Minibinder variants against blasticidin-S deaminase

The site on blasticidin-S deaminase from Actinomycetes posed a problem of mixed chemistry. A helix bearing alanines and larger nonpolar side chains among polar and charged ones lay beside a strand with accessible backbone groups. A binder had to cover the nonpolar surface while supplying partners for any polar groups it shielded from water.

Target sequence: MRDTDRALVQAAMAVVKLRCRSDNHTVAAAARTTDGRVFTGVNVYHFTGGPCAEVVAIGAAATQGAGELETIVAVGDRGRGVIPPCGRCRQVLLDYFPSIRVIVGPPEALRAVPVADLLPETYVWSDHQVEVPAGPPRTGVWPMPVVPGSRQAAED

The starting design was a helical minibinder of 88 residues: SDDSAAELEAKAQAQARIIYQVFAQNGVDLGFPLVPKGENFTQAQLRKIMKEYLKLFGVAKDDAELDKYSNEELKRMFLKKIREHPNQ

This is the structural model for those sequences.
């Protein structure tokens, strides 16, 4: 794991300490763009399903016109350390940023892995489209690199 | 120590650039803007970032405790804390 990935984990830990002060916000995320910009977010807890910290960080980056996200990590409060993304966030990350690396693992063995490795046998939107002339592929809200992960299930 | 002074500086600058952006977005006013990409913080700016980080993570209670350390000592403390496991 790169030193810049370790710093991103510590960035997320700093957000926890600065912002996660109630049961409404218990997880922080930090994301780094390919050009080195950093964006953060905290989850919004709600029993109806509020956004995870990763989604909030994506929204923060979008609001500032950021380019491609290269690496993302989420950290829990109360010493929980790095938390792997929930299933919803894995799908959002794969669809928006197929090349993104996600930092996961136990504290002593953290690793940055391609998001596709976290979502085997994933849902692929194109598998659920009717046959029409050259329908557009679904893309995220940022300039998306063309990567196999977001389209792999269509080939399976 | 196993890093040269130049290596220590480069590592501290790289980490501080990430930490600065988190502080700026989360209500910690450092009193100066992010330096342009490819440029370094001044030693005073770098020291401010490192001290705020070390206080946030409980390495020291206040500035008075940290002000007894040289810039080189703070860089080593800062990088040591960044490399610690996240379940601290």
């Amino acid at each position: 794991m790169r030193d810049t990935d370790r710093a991103l984990v510590q960035a997320a830990m700093a957000v926890v300490k600065l912002r996660c002060r109630s049961d409404n916000h218990t997880v922080a995320a930090a994301a780094r763009t390919t050009d080195g910009r950093v964006f953060t977010g905290v989850n919004v807890y709600h029993f109806t399903g509020g956004p995870c910290a990763e989604v909030v960080a994506i929204g923060a980056a979008a609001t500032q016109g950021a380019g491609e996200l290269e690496t993302i990590v989420a950290v829990g409060d109360r010493g929980r350390g790095v938390i792997p993304p929930c299933g919803r966030c894995r799908q959002v990350l794969l669809d928006y940023f197929p090349s993104i690396r996600v930092i996961v693992g136990p504290p002593e063995a953290l690793r940055a892995v391609p998001v596709a490795d976290l979502l085997p046998e994933t849902y692929v939107w194109s598998d659920h489209q009717v046959e029409v002339p050259a329908g557009p592929p679904r893309t995220g809200v940022w300039p998306m690199p063309v990567v196999p992960g977001s389209r792999q299930a269509a080939e399976d | 120590s196993d890093d040269s002074a130049a290596e220590l500086e480069a590592k501290a600058q790289a980490q501080a650039r990430i930490i600065y952006q988190v502080f700026a977005q989360n209500g910690v006013d450092l009193g100066f803007p992010l330096v342009p990409k490819g440029e370094n913080f001044t030693q005073a700016q770098l020291r401010k970032i490192m001290k705020e980080y070390l206080k946030l993570f409980g390495v020291a209670k206040d500035d008075a405790e940290l002000d007894k350390y040289s810039n080189e000592e703070l860089k080593r403390m800062f990088l040591k804390k960044i490399r610690e496991h996240p379940n601290q």

All structures and binding outcomes described here came from computational prediction, and none was measured. Each variant was made from the best design so far and compared with it.

1. Asn26→Ser/Glu84→Met changed the binder's first and fourth helices. Asn26 had rested against target Val15, Leu18 and Arg19 and hydrogen-bonded to Thr40, while the backbone of binder Glu84 had bonded to target Gln10. The variant ranked worse and was set aside. Met84 preserved the backbone bond, but Ser26 retained only a bond from its own backbone to target Arg19. Serine was probably too short to fill the site, although neither substitution was tested alone.

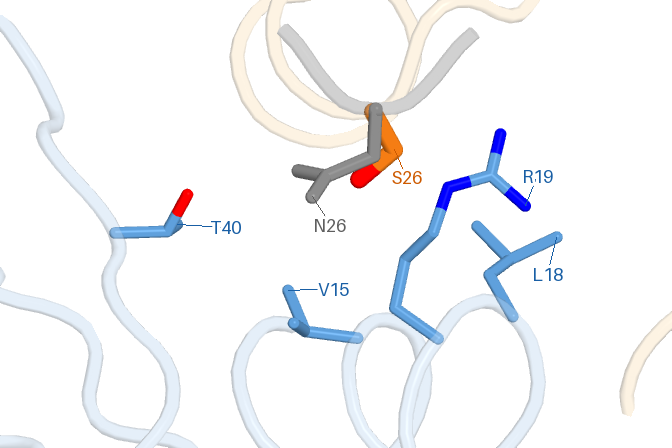
Asn26→Ser with target Val15, Leu18, Arg19 and Thr40, showing the old side chain in gray, the new one in orange and target residues in blue. The close-ups each come from a single predicted structure, whose polar contacts are dashed; the text counts only contacts that most of the models share.

2. Asn87→Met altered a loop residue near the binder's C-terminus that had lain against target Pro107. Predicted affinity was essentially unchanged, and asparagine stayed. Met87 exchanged that contact for a backbone-to-backbone hydrogen bond with target Gly81, an interaction that made no direct use of its longer nonpolar side chain.

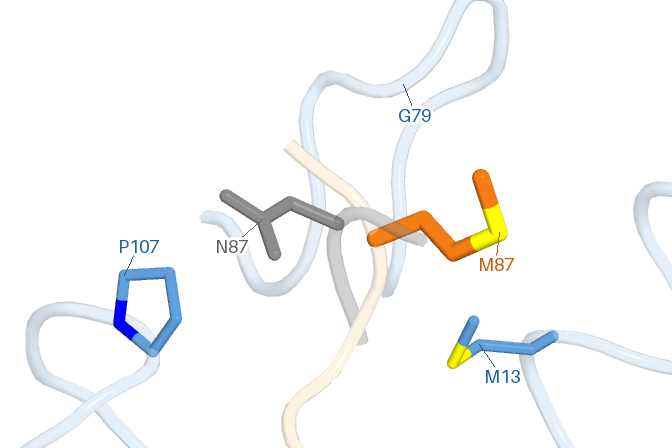
Asn87→Met with target Met13, Gly79 and Pro107.

3. Lys37→Tyr replaced a binder loop residue that had only grazed target Asp35. The ranking hardly moved, so the substitution was not kept. Tyr37 lay along target Asp35, Gly36 and Arg37 and hydrogen-bonded to the backbone of the first two. Contacts elsewhere came and went, and losses such as the bond from binder Gln25 to the target Thr40 backbone may have offset the gains.

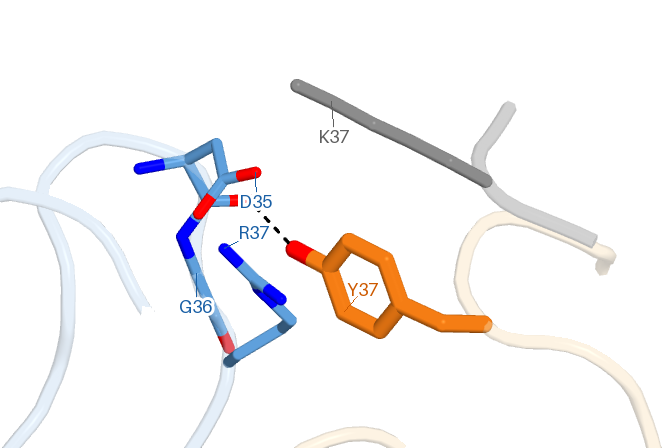
Lys37→Tyr with target Asp35, Gly36 and Arg37, the old binder overlaid on the new pose.

4. Gln21→Arg changed a residue in the binder's first helix that had hydrogen-bonded to the backbone of target Gly36 and Val38 and leaned on Val38. Predicted affinity decreased sharply, and the variant was dropped. Arg21 made neither bond and only brushed the strand. The lost bonds were a likely cause, perhaps compounded by placing a positive charge near target Arg37.

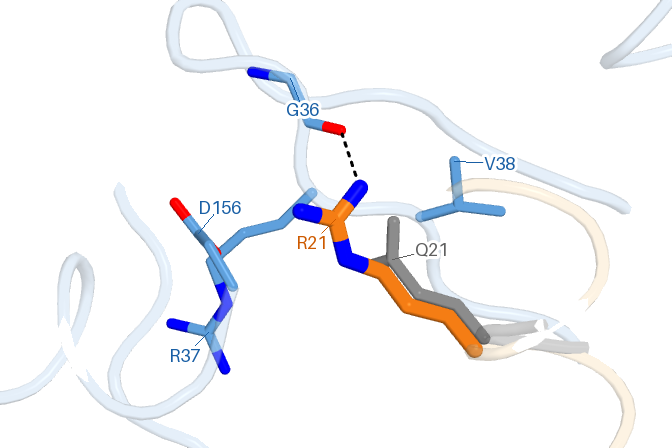
Gln21→Arg with target Gly36, Arg37, Val38 and Asp156.

5. Leu56→Val/Phe57→Gln changed neighbors in the binder's second helix. Both had covered target Ala14 and Lys17, with the leucine also reaching Leu18 and the phenylalanine Met13. This pair ranked worse and was not carried forward. Val56 no longer reached target Lys17, and Gln57 traded the ring's packing for hydrogen bonds to Lys17 and the Gln10 backbone. The new polar contacts apparently could not make up for the nonpolar coverage lost across the two positions.

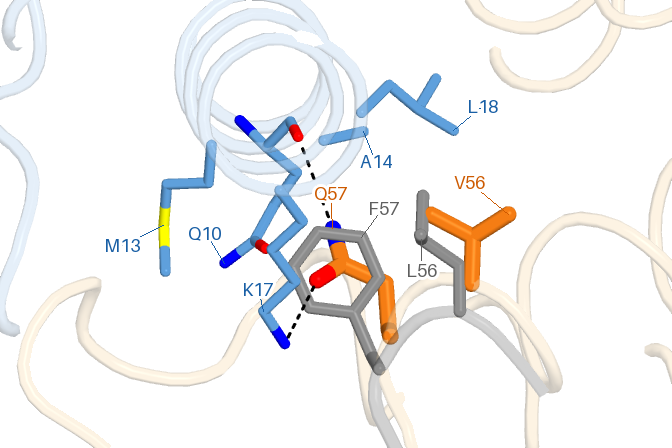
Leu56→Val/Phe57→Gln with target Gln10, Met13, Ala14, Lys17 and Leu18.

6. His85→Asn altered the binder's terminal loop, where histidine had contacted target Pro107 and Glu108 and hydrogen-bonded to the Pro107 backbone. The variant ranked about level with the starting design, which was retained. Asn85 kept only the packing against Pro107, suggesting that the histidine's other contacts contributed little.

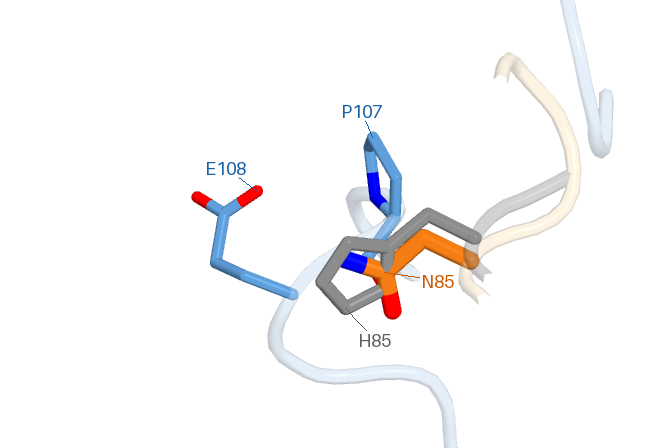
His85→Asn with target Pro107 and Glu108.

7. Gln21→Asp/His85→Asn replaced the binder glutamine bonded to target Gly36 and Val38, along with the histidine beside target Pro107 and Glu108. Predicted affinity held roughly steady, and the pair was not adopted. Asp21 lost the Gly36 bond but still touched Val38 and bonded to its backbone, while Asn85 again met Pro107. Since His85→Asn alone had been neutral, aspartate appeared to be an adequate replacement, plausibly because it too can accept a backbone hydrogen bond.

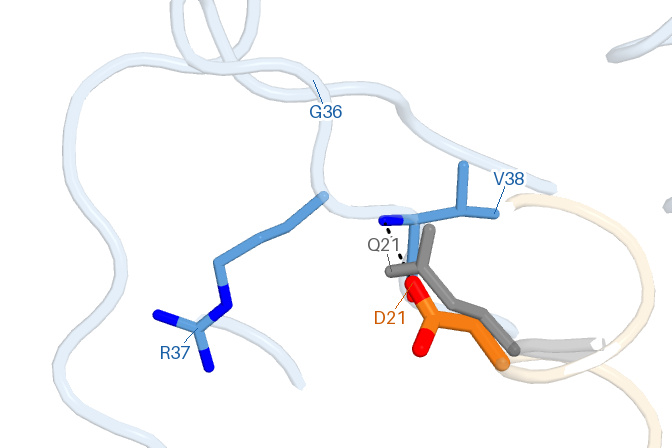
Gln21→Asp with target Gly36, Arg37 and Val38.

8. Leu56→His put a polar ring where the binder's leucine had covered target Ala14, Lys17 and Leu18. Predicted affinity decreased, so leucine stayed. His56 touched the same three residues and added a bond from its backbone to Lys17, but binder Phe23 and Asn26 lost packing on the target helix. As with valine, a poorer fit than leucine's on this largely nonpolar patch was a reasonable explanation.

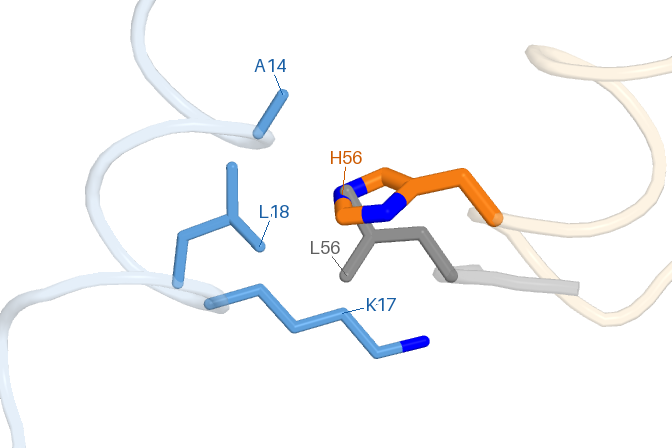
Leu56→His with target Ala14, Lys17 and Leu18.

9. Phe23→Leu shrank a side chain in the binder's first helix that had rested on target Leu18. There was no appreciable change in rank, and phenylalanine was retained. Leu23 scarcely reached Leu18, but binder Val28 and Leu56 still covered that residue, which may have made the ring dispensable.

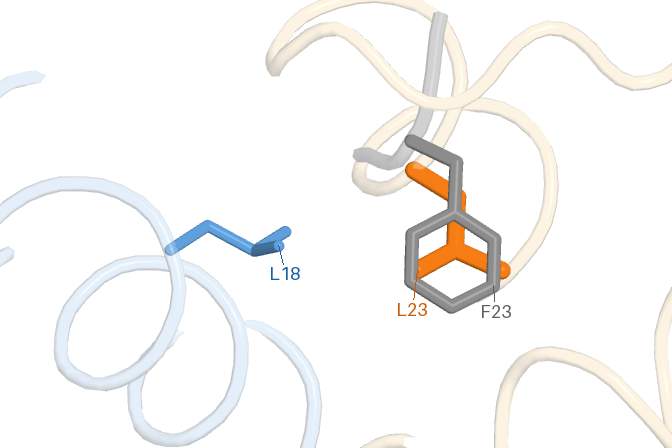
Phe23→Leu with target Leu18.

10. Gln21→Val placed a branched nonpolar side chain where the binder had bonded to the backbone of target Gly36 and Val38. It ranked worse and was discarded. Val21 made only marginal contact with Val38, and binder Ile18 and Gln25 also lost contacts with the strand. Taken with the arginine and aspartate results, this suggested that the position needed a hydrogen-bond acceptor, which valine's side chain lacks.

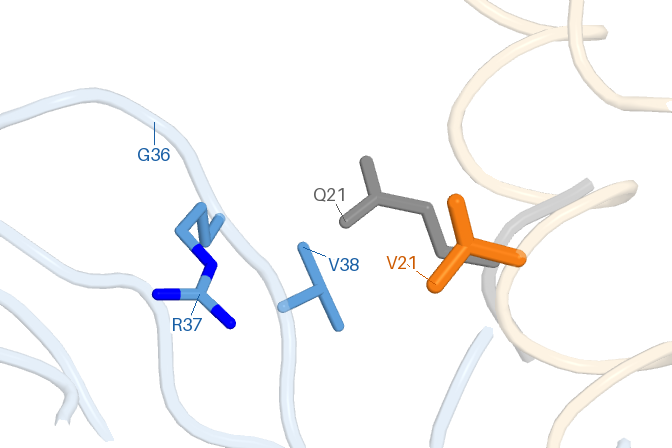
Gln21→Val with target Gly36, Arg37 and Val38.

11. Asn87→Gln lengthened by one carbon the binder amide that had touched target Pro107. Predicted affinity stayed about the same, leaving the starting design in place. Gln87 only skimmed Pro107. Methionine had also given up this packing without penalty, so the contact probably mattered little.

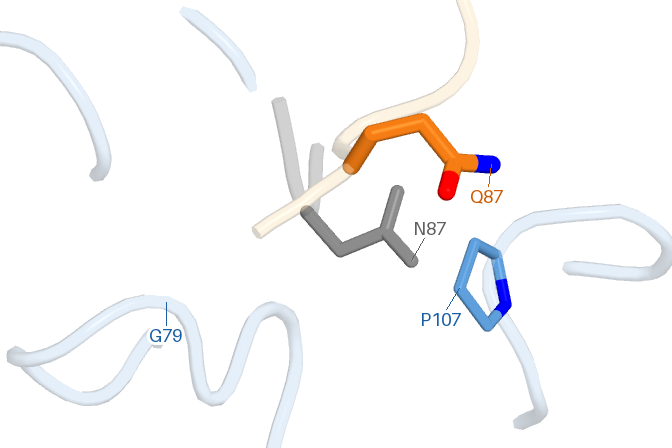
Asn87→Gln with target Gly79 and Pro107.

12. Asn26→Glu/Phe57→Gln changed two binder helices. The asparagine had contacted target Val15, Leu18, Arg19 and Thr40, and the phenylalanine had covered Met13, Ala14 and Lys17. The variant ranked far worse and was dropped. Glu26 kept the old contacts and added a salt bridge to target Arg19, whereas Gln57 made only a hydrogen bond to Lys17. Binder Phe23 and Val28 also came away from target Leu18. Lost nonpolar packing probably outweighed the salt bridge, though a cost from glutamate itself could not be excluded.

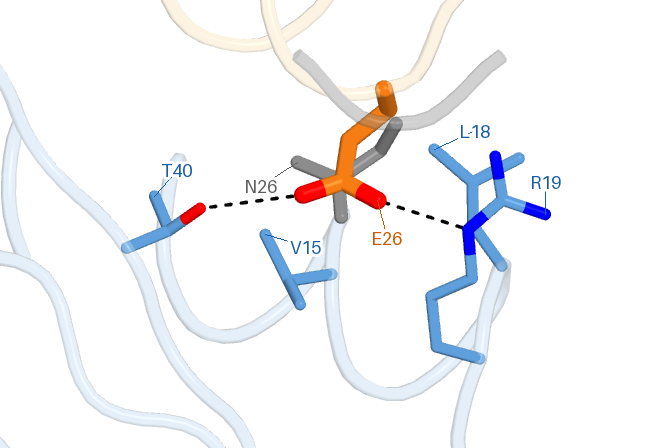
Asn26→Glu with target Val15, Leu18, Arg19 and Thr40.

13. Gln15→Ser/Gln21→Asp shortened two side chains in the binder's first helix. Both had bonded to the target backbone, the former at Asp3 and the latter at Gly36 and Val38. Predicted affinity increased, and this became the best design so far. Ser15 was left almost out of contact, while Asp21 kept the Val38 bond and formed a salt bridge with target Arg37. Binder Ile19 and Leu34 gained packing on target Ala11 and Arg37, respectively. Charge pairing may have helped, but aspartate had brought no gain in variant 7, so the smaller residue at position 15 may also have let the helix settle differently.

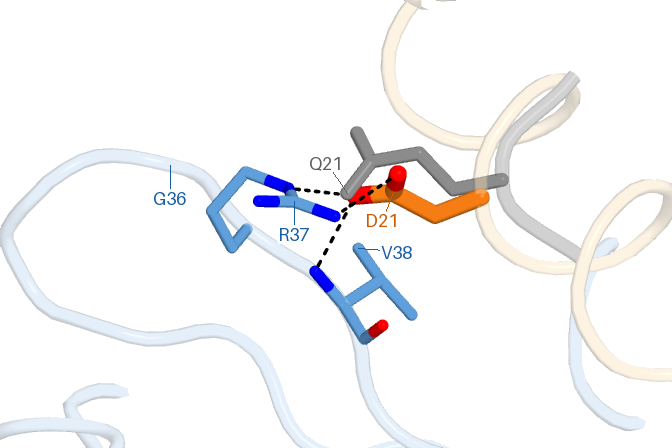
Gln21→Asp with target Gly36, Arg37 and Val38.

14. Phe23→Tyr/Phe57→Tyr added a hydroxyl to each of two binder rings, the first lying on target Leu18 and the second on Met13, Ala14 and Lys17. A large decrease in predicted affinity followed, and both phenylalanines stayed. Tyr23 left Leu18, while Tyr57 kept its packing and bonded to the backbone of target Gln10 and Ala14. Binder Asp21 lost its salt bridge and strand bond, and Asn26 lost its bond to target Thr40. Accommodating the hydroxyls may have shifted the binder off the strand, but their separate effects were unknown.

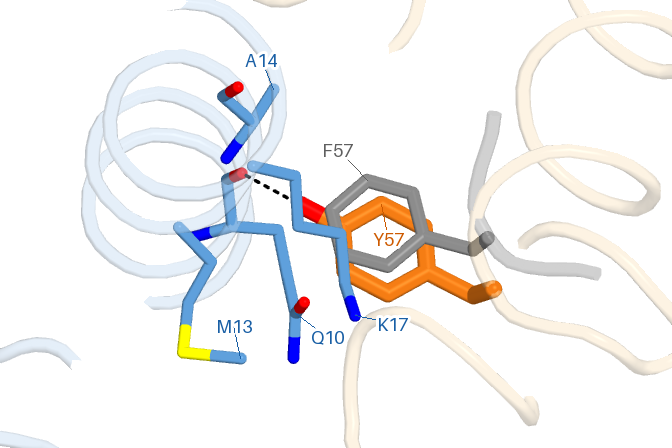
Phe57→Tyr with target Gln10, Met13, Ala14 and Lys17.

15. Lys81→His changed a residue in the binder's fourth helix that had made only glancing contact with target Gln10. The variant ranked better, and the substitution joined Ser15 and Asp21 in the best design so far. His81 was just as peripheral. Nearby, the backbone bond to target Gln10 passed from binder Glu84 to His85, and binder Asn87 gained contact with target Gly81 while other packing was lost. These exchanges did not clearly explain the improvement.

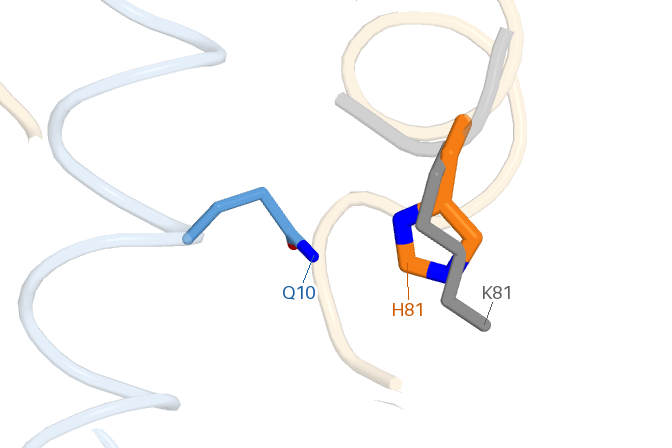
Lys81→His with target Gln10.

16. Val22→Ala trimmed a residue in the binder's first helix that had sat against target Ala11. Predicted affinity increased, and the substitution was kept. Ala22 still met Ala11, while binder Asn26 gained packing on target Val15 and lost a hydrogen bond to Arg19. The smaller side chain may have let the helices fit more closely, and alanine's greater preference for helical structure could also have contributed.

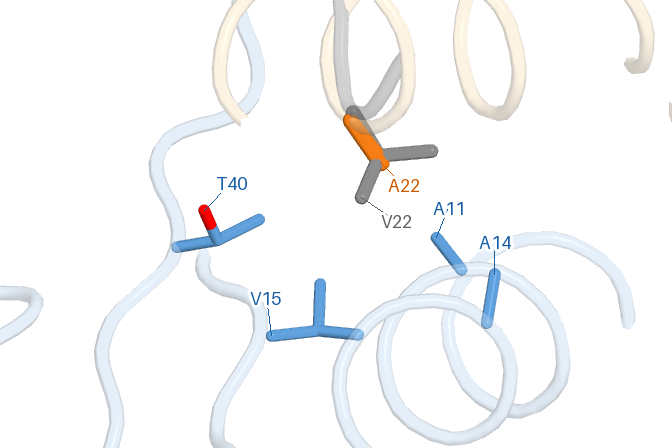
Val22→Ala with target Ala11, Ala14, Val15 and Thr40.

Variant 16 was the best overall, carrying Gln15→Ser/Gln21→Asp/Val22→Ala/Lys81→His. It ranked far better than the starting design, and its interface was predicted with confidence.

Final sequence: SDDSAAELEAKAQASARIIYDAFAQNGVDLGFPLVPKGENFTQAQLRKIMKEYLKLFGVAKDDAELDKYSNEELKRMFLKHIREHPNQ

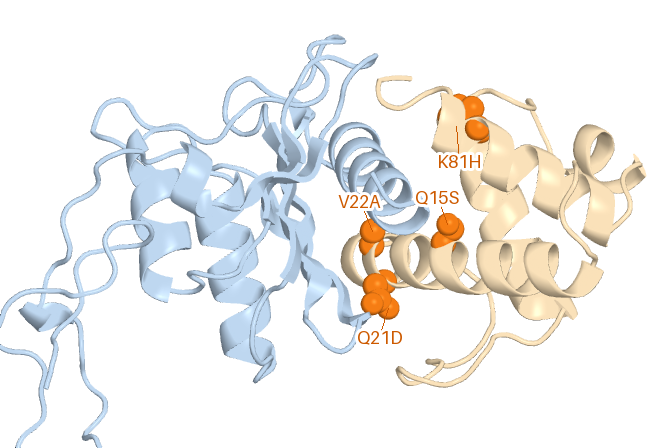
The final complex, with the target in pale blue, the binder in pale orange and side chains that differ from the start as orange spheres.

The predictions favored nonpolar coverage of the target helix. Binder Leu56 and Phe57 covered target Met13, Ala14, Lys17 and Leu18, and every variant that altered either ranked worse, although Phe57 was never changed alone. Alanine was preferred to valine at binder position 22, opposite target Ala11. Binder Ile18, Ile19 and Ile82 supplied further packing but were not varied.

Along the target strand, the predictions favored hydrogen bonding, with an acceptor at binder position 21 for the Val38 backbone, and binder Gln25 and Asn26 reaching Thr40. Aspartate at position 21 did best alongside Ser15, though its salt bridge was absent from the final model. Histidine was favored at binder position 81 for unclear reasons, while loop positions 37, 85 and 87 tolerated the substitutions tried. On these predictions, the binder changes to avoid were arginine or valine at 21, histidine at 56, paired tyrosines at 23 and 57, and combinations that gave up packing at 26 or 57, even in return for extra hydrogen bonds or a salt bridge.